# Designing an antibody against the copper chaperone CopZ

The binder, an antibody Fv, covers two helices of CopZ and the loops and strand residues beside them, a surface that mixes charged side chains, small hydrophobic patches and exposed backbone. This CopZ comes from an unclassified Desulfotomaculum.

Target sequence: MKKETIKISGMSCAACAARIEKKLNSLDGIRKASVNLTTEKANIAYQPGRVKVEEMISAIQTLGYSAENIGEIDNGRQIEQKELEIKVLRLLLLFSPA

Starting design: VH: QVQLQHSGGGLEQPGGSLRISCAASGFIFDVYPMSWVRQAPGKGLQWVSTINAGNGRTHYADSVRGRFTVSRDTSKNMVYLQMNSLRVEDTALYYCVKGLDDDDFWGQGTLVTVSS VL: DIQMTQSPATLSVSPGETVTLSCRASQSVFSFLAWYRHKAGQAPMILVSGASTRASGAPARFSGSGYGTEFTLTITSLQSEDFAVYYCLQAYGGKGTFGQGTKVEVK

Computed backbone of the complex, before any changes:
């Protein structure tokens, strides 16, 4: 069992996320797909050899949304992680005993 | 109830331009992609273009790329096809389609005729 | 572009017969294949999406199957309204291609 994260562009509301989630979960070999509107990502647990990442991406595209593989998401996650670390550091400075 | 109302068809000469329109109702407009599909006299169905849900990214068949532009106005629930540099082979009945290959709904079409 | 080839081009049959129509893709479209019935003077009607999912409002006599490059539509017990042209559509990657159509006509 393997996990994949796909970035989805063009989701504007909860109905969009629900349509994509339903479509992904209908694919043979998908164990569970969860689509998050706020993060713009699908988190997918699947059986390798029964379904390909290519099929997951095409399912999203067929519904009229854009999708990108995990490699591009990994770069964006590194940027987001740095921003969170900066926010945490700022909070620590605010509460430091002087 | 889903409805797709066509307008803007007609006669044009080769090299001319025409804009056709589709007014949508009965569904959440920007949740679905919208497509144009055409049928020339005596020919089969041909996909022309699609505008994606949400971000509005566009896709075109090779035969119309660079000449046709699909667009939409989500505040008015309108889909447009701007057809430039028209050719005789663009003569067809043009359908507006909600959601192509996803429990779709087709309008009744509008006729575009390109002749001298 | 992905090319779609339908067979046969024309099928002459009697009402009540069961028929199978074929659609072949030039490369894998996985399950992203739809079937349409197009009666003269009407807008096309979707019958099957996702290769095998009967569309809402499509009669139960229609069933689809296939994956990858080879797909079939089966119509059991043909009705008078089924004498029409049938198209397959691939939608892999968000771009579409129709087959050239299969005309089902009364014998």
């Amino acid at each position: 069992m393997k996990k994949e994260t796909i970035k989805i562009s063009g989701m504007s509301c909860a109905a969009c996320a629900a349509r994509i989630e339903k479509k992904l979960n209908s694919l043979d070999g998908i164990r569970k797909a969860s689509v998050n509107l706020t993060t713009e990502k699908a988190n997918i647990a699947y059986q390798p050899g029964r379904v390909k990442v290519e099929e997951m991406i095409s399912a999203i595209q067929t519904l009229g949304y854009s999708a990108e593989n995990i490699g591009e998401i990994d770069n964006g996650r590194q940027i987001e992680q740095k921003e969170l670390e900066i926010k945490v550091l700022r909070l620590l400075l605010l509460f430091s005993p002087a | 109830q889903v409805q797709l109302q066509h307008s803007g068809g007609g006669l044009e000469q080769p090299g001319g331009s025409l804009r056709i329109s589709c007014a949508a109702s009965g569904f959440i407009f920007d949740v679905y992609p919208m497509s144009w599909v055409r049928q020339a006299p005596g020919k089969g169905l041909q996909w022309v273009s699609t505008i994606n849900a949400g971000n509005g990214r566009t896709h075109y068949a090779d035969s119309v790329r660079g000449r046709f532009t699909v667009s939409r106005d989500t505040s008015k629930n309108m889909v447009y096809l701007q057809m430039n540099s028209l050719r005789v082979e663009d003569t067809a009945l043009y359908y507006c389609v909600k959601g192509l290959d996803d429990d779709d709904f087709w309008g009744q079409g509008t006729l575009v005729t390109v002749s001298s | 572009d992905i090319q779609m080839t339908q067979s046969p081009a024309t099928l002459s049959v009697s009402p009540g017969e069961t028929v199978t129509l074929s659609c072949r893709a030039s490369q894998s479209v996985f399950s992203f294949l739809a079937w349409y019935r197009h009666k003269a003077g009407q807008a096309p009607m979707i019958l099957v999406s996702g290769a095998s999912t009967r569309a809402s409002g499509a009669p139960a006599r229609f069933s689809g199957s296939g994956y990858g490059t080879e797909f079939t539509l089966t119509i059991t017990s043909l009705q008078s309204e089924d004498f029409a042209v049938y198209y397959c559509l691939q939608a892999y990657g968000g771009k579409g291609t129709f087959g050239q159509g299969t005309k089902v006509e009364v014998k």

All structures and binding effects here are computed estimates, untested by experiment. H: and L: mark the binder's heavy and light chains, and residues without a prefix belong to CopZ. Numbering is sequential along each chain. Each trial modifies the running best and is compared with it.

## Trial 1: L:F32->Y

L:F32, in CDR-L1, rests against E55, S58 and A59 on a target helix. What does adding a hydroxyl do?

Result: The design ranks worse. Tyrosine keeps the packing and hydrogen-bonds to the backbone of E55 and A59, but H:V31 leaves C16 and H:N55 loses its bond to S66. Accommodating the hydroxyl may shift the whole binder.

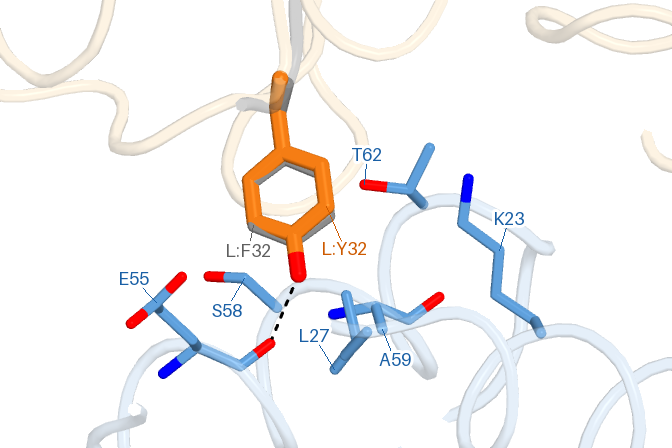
L:F32->Y near E55, S58 and A59, with the old side chain gray, the new one orange and target residues blue. Throughout, dashed lines are the polar contacts of just the one model drawn; only those that persist from model to model count as bonds in the text.

## Trial 2: H:N52->F/H:G54->Y

In CDR-H2, H:N52 lies against G64 and H:G54 only grazes G10. How do aromatic rings fare here?

Result: The pair is predicted to bind worse. H:F52 contacts L63 and G64, and H:Y54 contacts S9 and G10. However, H:P33 loses L63 and G64, and H:V31 its backbone bond to Y65, suggesting that the added bulk displaces CDR-H1.

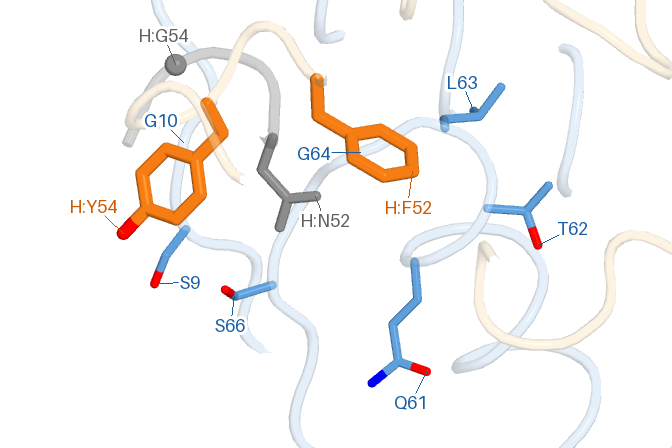
H:N52->F/H:G54->Y with S9, G10, L63 and G64.

## Trial 3: H:Y32->I

H:Y32, in CDR-H1, lies against R19 on the other helix. Can isoleucine do the same job?

Result: The replacement is predicted to be severely damaging. No reliable binding pose emerges, so the reason is uncertain. A flat ring can stack against arginine's guanidinium group, which a branched aliphatic chain cannot match.

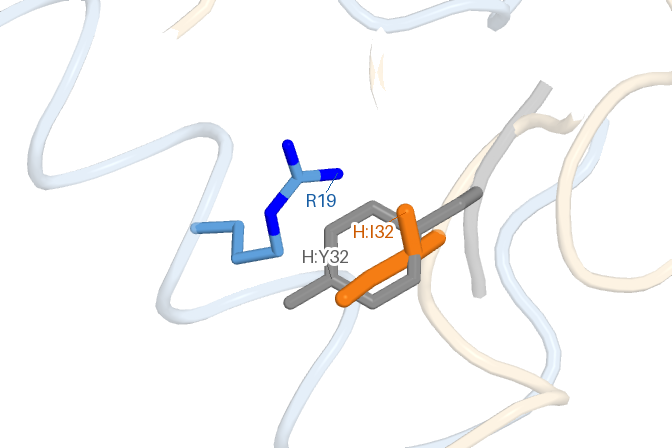
H:Y32->I beside R19.

## Trial 4: H:P33->L/H:D101->P

H:P33 covers L63 and G64, while H:D101, in CDR-H3, just brushes T62. What follows from removing one proline and adding another?

Result: The pair is predicted to be tolerated, ranking about the same, and is not kept. H:L33 touches only L63, and H:P101 makes no lasting contact. H:A53 loses G64 and Y65, and H:V31 its bond to Y65, but new bonds from H:N52 and H:N55 to the target backbone may compensate.

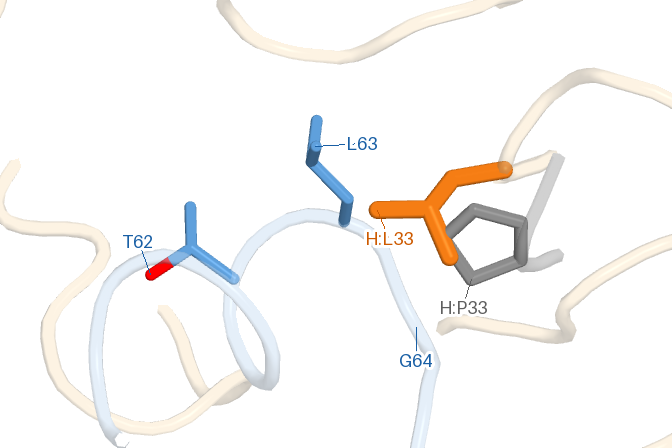
H:P33->L with T62, L63 and G64.

## Trial 5: H:N52->F

H:N52 sits against G64. How does phenylalanine perform with H:G54 left unchanged?

Result: This design ranks lower. The ring still touches G64, and H:R57 gains a hydrogen bond to S66, but H:P33 and H:V31 suffer the same losses as in trial 2. The phenylalanine alone thus appears sufficient to disturb CDR-H1.

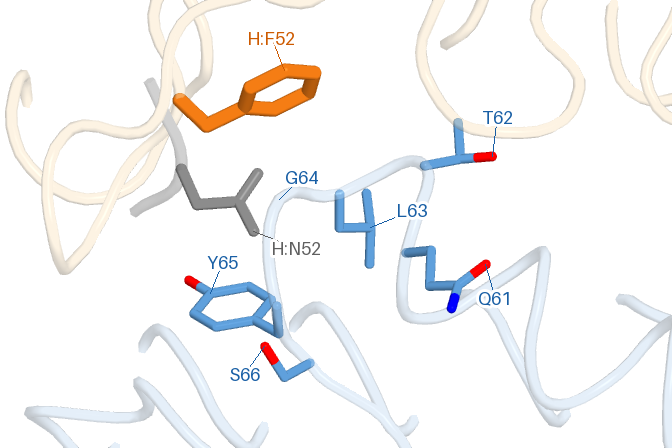
H:N52->F near L63, G64, Y65 and S66.

## Trial 6: L:F30->K

L:F30, in CDR-L1, lies across E54 and E55. What happens when lysine faces these acidic residues?

Result: The design is expected to be a much weaker binder, and its position on CopZ cannot be modeled with confidence. Opposite charge evidently does not suffice, perhaps because a flexible lysine cannot replace the ring's broad packing surface.

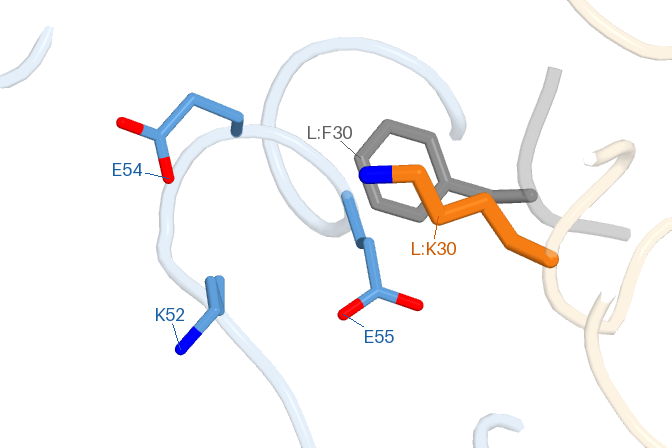
L:F30->K with K52, E54 and E55.

## Trial 7: H:V31->L/H:L100->T

H:V31 touches C16, and its backbone hydrogen-bonds to R19 and Y65. H:L100, in CDR-H3, hardly reaches T62. How does enlarging the first and shrinking the second work out?

Result: Together they rank worse. H:L31 packs against A15, C16 and R19, and H:T100 skims R19. H:D102 loses its salt bridge to R19 and its contact with L63, a plausible cost for which either replacement could be responsible.

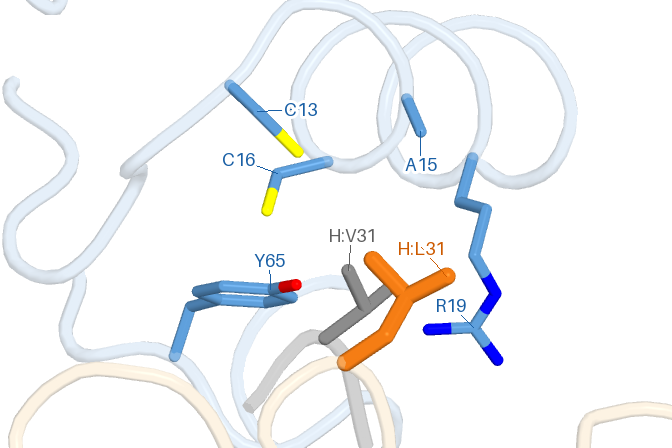
H:V31->L among A15, C16, R19 and Y65.

## Trial 8: H:V31->K/H:A53->S

H:V31 sits by C16, R19 and Y65. H:A53, in CDR-H2, touches Y65 and shares a backbone hydrogen bond with G64. What is the effect of more polar side chains?

Result: The pair is predicted to bind far worse, with no dependable pose. Lysine might be repelled by R19, and serine might suit the Y65 ring poorly, but their effects cannot be separated.

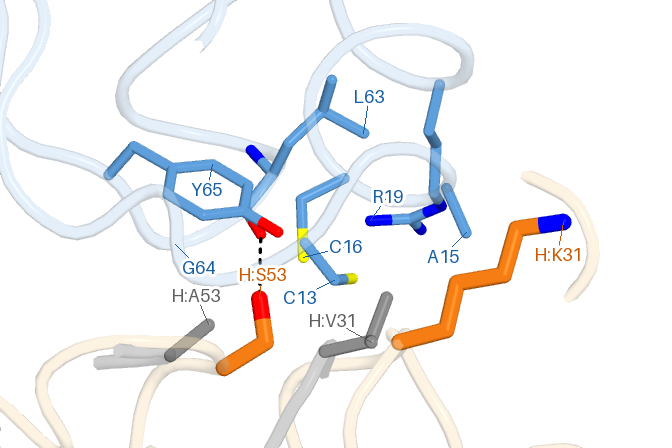
H:V31->K/H:A53->S with C16, R19, G64 and Y65.

## Trial 9: L:F30->L

Leucine keeps the hydrophobic character of L:F30, which covers E54 and E55. How does it compare?

Result: It ranks far lower, again without a trustworthy pose. Since both lysine and leucine fare badly, the size and flat shape of the ring probably matter here.

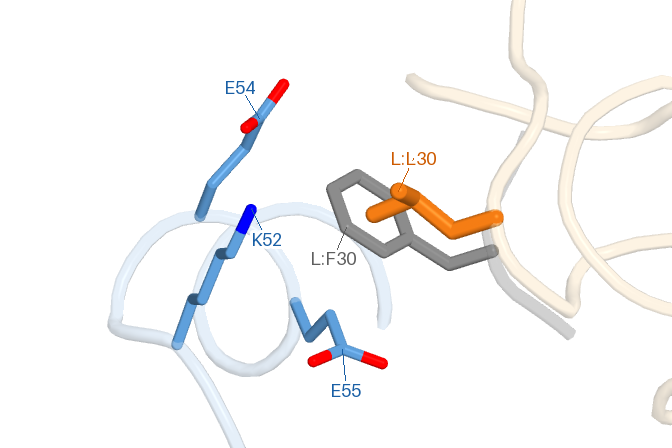
L:F30->L near K52, E54 and E55.

## Trial 10: H:Y32->P

H:Y32 leans on R19. What does proline, which restricts the backbone, do in its place?

Result: The design is expected to be a far weaker binder. Proline makes no consistent target contact, H:V31 loses C16 and its bond to Y65, and H:P33 loses L63. Removing the aromatic ring likely costs the R19 packing, and proline may also distort the loop.

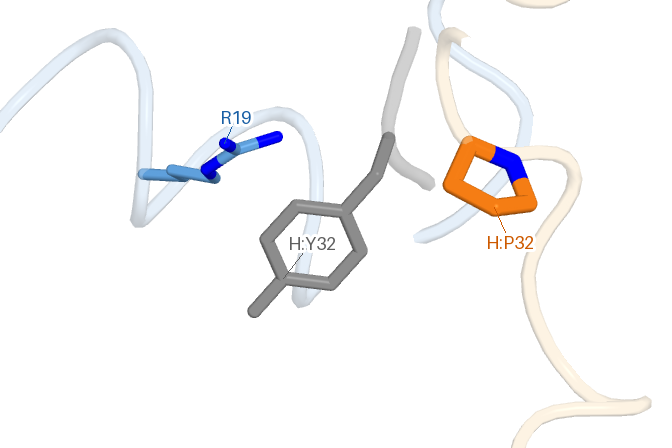
H:Y32->P next to R19.

## Trial 11: L:A91->R

L:A91, in CDR-L3, hydrogen-bonds through its backbone to T62. What does a long, charged side chain do here?

Result: The replacement is predicted to be advantageous and enters the running best. Arginine keeps the original bond, packs against T62 and hydrogen-bonds to that residue's backbone. Carbonyls near a helix end often lack partners, which may explain why a long donor suits this spot.

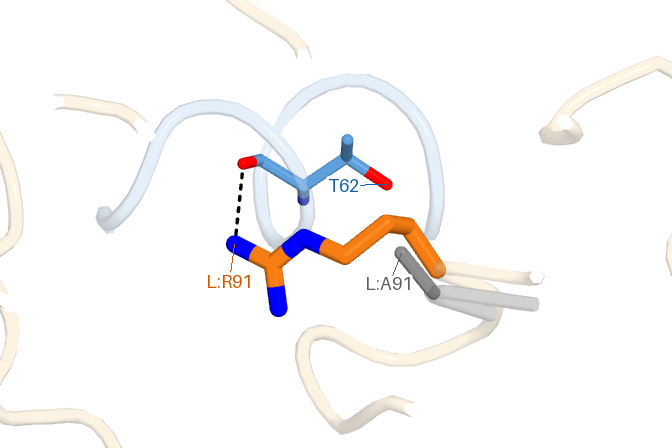
L:A91->R beside T62.

## Trial 12: H:G56->D/L:F32->M

H:G56, in CDR-H2, has no regular target contact, while L:F32 now touches L27, E55, S58 and A59. How do aspartate and methionine fare together?

Result: The design ranks higher, and both replacements are carried forward. H:D56 packs against S9 and G10 and hydrogen-bonds to the side chain and backbone of S66. L:M32 retains only S58 and A59. The new polar anchor and methionine's flexibility could each contribute.

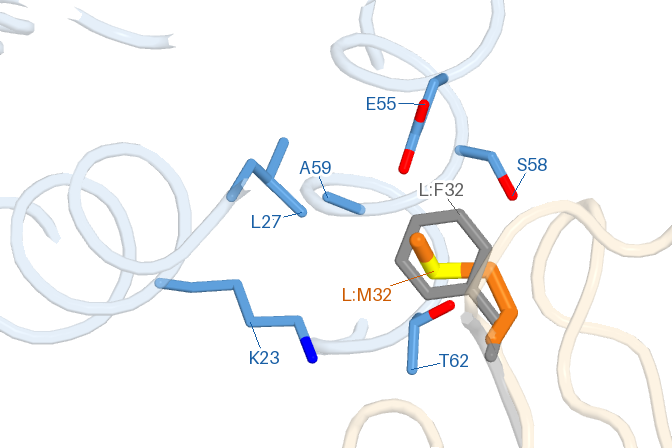
L:F32->M with L27, E55, S58 and A59.

## Trial 13: H:N52->T

H:N52 still lies against G64. How does threonine, also small and polar, compare?

Result: It is predicted to bind much worse. Threonine touches G64 and H:N55 bonds to S66, but H:D56 loses S9, G10 and its bond to the S66 side chain. With phenylalanine also unfavorable, asparagine's particular shape and polarity seem to keep the neighboring residues in position.

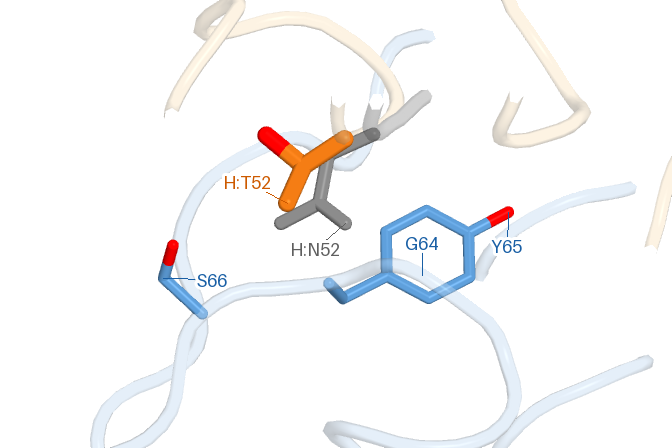
H:N52->T near G64, Y65 and S66.

## Trial 14: H:Y32->I/L:G93->N

H:Y32 packs against R19, and L:G93, in CDR-L3, now only skims S58 and Q61. What does this combination do?

Result: It ranks far worse. The L:N93 backbone bonds to S58 and H:N55 bonds to S66, but H:I32 scarcely reaches R19. H:V31 loses its bond to R19, H:P33 leaves L63 and H:D56 leaves S9. Given trial 3, losing the tyrosine is the likely main cause.

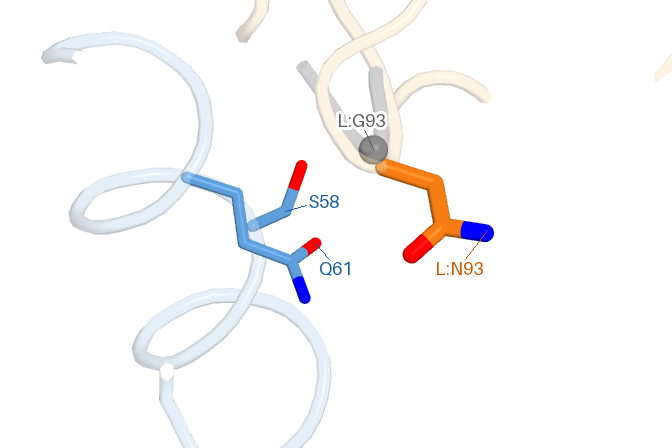
L:G93->N with S58 and Q61.

## Trial 15: L:M32->Y

L:M32 contacts S58 and A59. How does tyrosine fare now that L:R91 and H:D56 are present?

Result: The design is expected to be a weaker binder. Tyrosine adds packing on E55 and again bonds to the backbone of E55 and A59, but L:R91 stops packing against T62. As in trial 1, its local gains seem to come at the expense of other contacts.

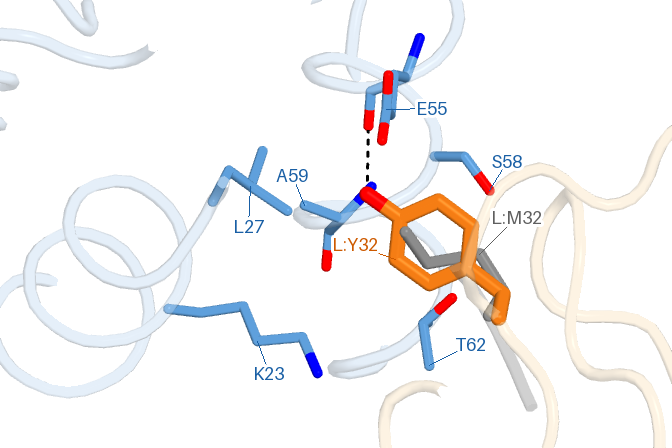
L:M32->Y near E55, S58, A59 and T62.

## Trial 16: H:V31->A/H:D102->E

H:V31 touches A15 and C16, with backbone bonds to R19 and Y65. H:D102, in CDR-H3, forms a salt bridge with R19 and contacts L63. What comes of trimming one and lengthening the other?

Result: The pair is predicted to bind better and joins the running best. H:A31 keeps only the Y65 bond. H:E102 stays on L63 but pairs with K23, while H:D103 takes over R19 and L:M32 gains T62. Engaging both basic residues may explain the gain, though neither replacement is tested alone.

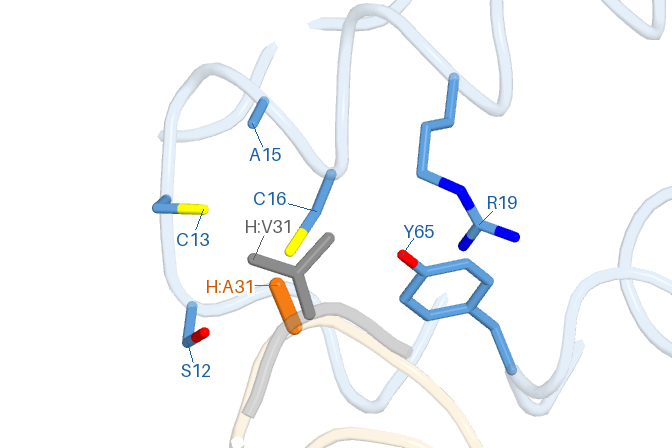
H:V31->A with A15, C16, R19 and Y65.

## Trial 17: H:E102->M/L:G93->N

H:E102 pairs with K23 and touches L63, while L:G93 grazes S58 and Q61. What happens with methionine and asparagine in their places?

Result: The design ranks lower. H:M102 keeps L63 but cannot form the salt bridge, and L:N93 remains marginal. H:D101 gains T62 as H:D56 loses G10. The missing charge is a likely cause, although the asparagine may contribute.

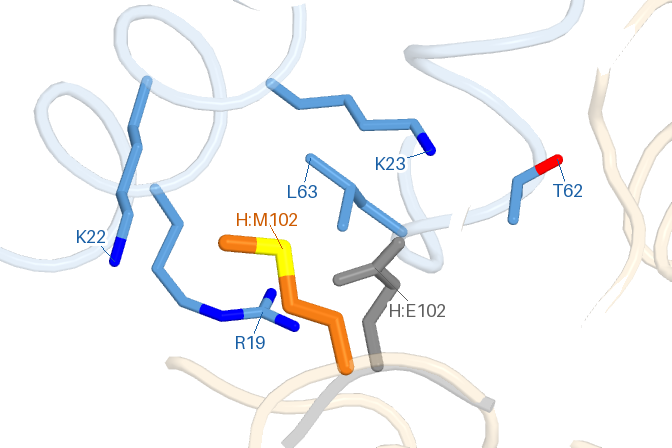
H:E102->M with R19, K23 and L63.

## The best design

The overall best comes from trial 16 and carries H:V31->A/H:G56->D/H:D102->E/L:F32->M/L:A91->R. It ranks far better than the start, and its interface is modeled with confidence.

Final design: VH: QVQLQHSGGGLEQPGGSLRISCAASGFIFDAYPMSWVRQAPGKGLQWVSTINAGNDRTHYADSVRGRFTVSRDTSKNMVYLQMNSLRVEDTALYYCVKGLDEDDFWGQGTLVTVSS VL: DIQMTQSPATLSVSPGETVTLSCRASQSVFSMLAWYRHKAGQAPMILVSGASTRASGAPARFSGSGYGTEFTLTITSLQSEDFAVYYCLQRYGGKGTFGQGTKVEVK

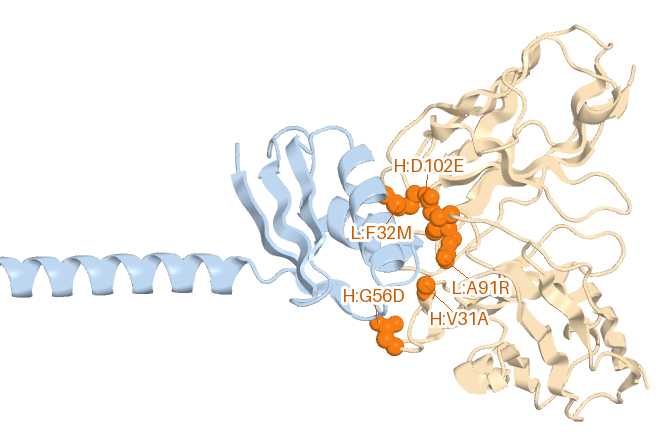
The final complex, with CopZ pale blue, the binder pale orange and side chains that differ from the start as orange spheres.

## What CopZ wants from a binder

The predictions favor aromatic rings at L:30, over E54 and E55, and at H:32, against R19. Every alternative tried at these positions ranks far lower. They also favor asparagine at H:52, beside H:P33 and H:A53 on the L63–Y65 stretch, and arginine at L:91 to hold T62. L:Y67 and L:Y92 hydrogen-bond to E55 and E54, but are never varied.

Support from paired replacements is less certain. It points to acidic residues at H:102 and H:103 facing K23 and R19, aspartate at H:56 facing S66, a small side chain at H:31 and methionine at L:32.

The modeled outcomes argue against tyrosine at L:32, phenylalanine or threonine at H:52 and, more tentatively, larger residues at H:31 or an uncharged one at H:102. On this surface, a new contact often fails to help when established ones are lost elsewhere.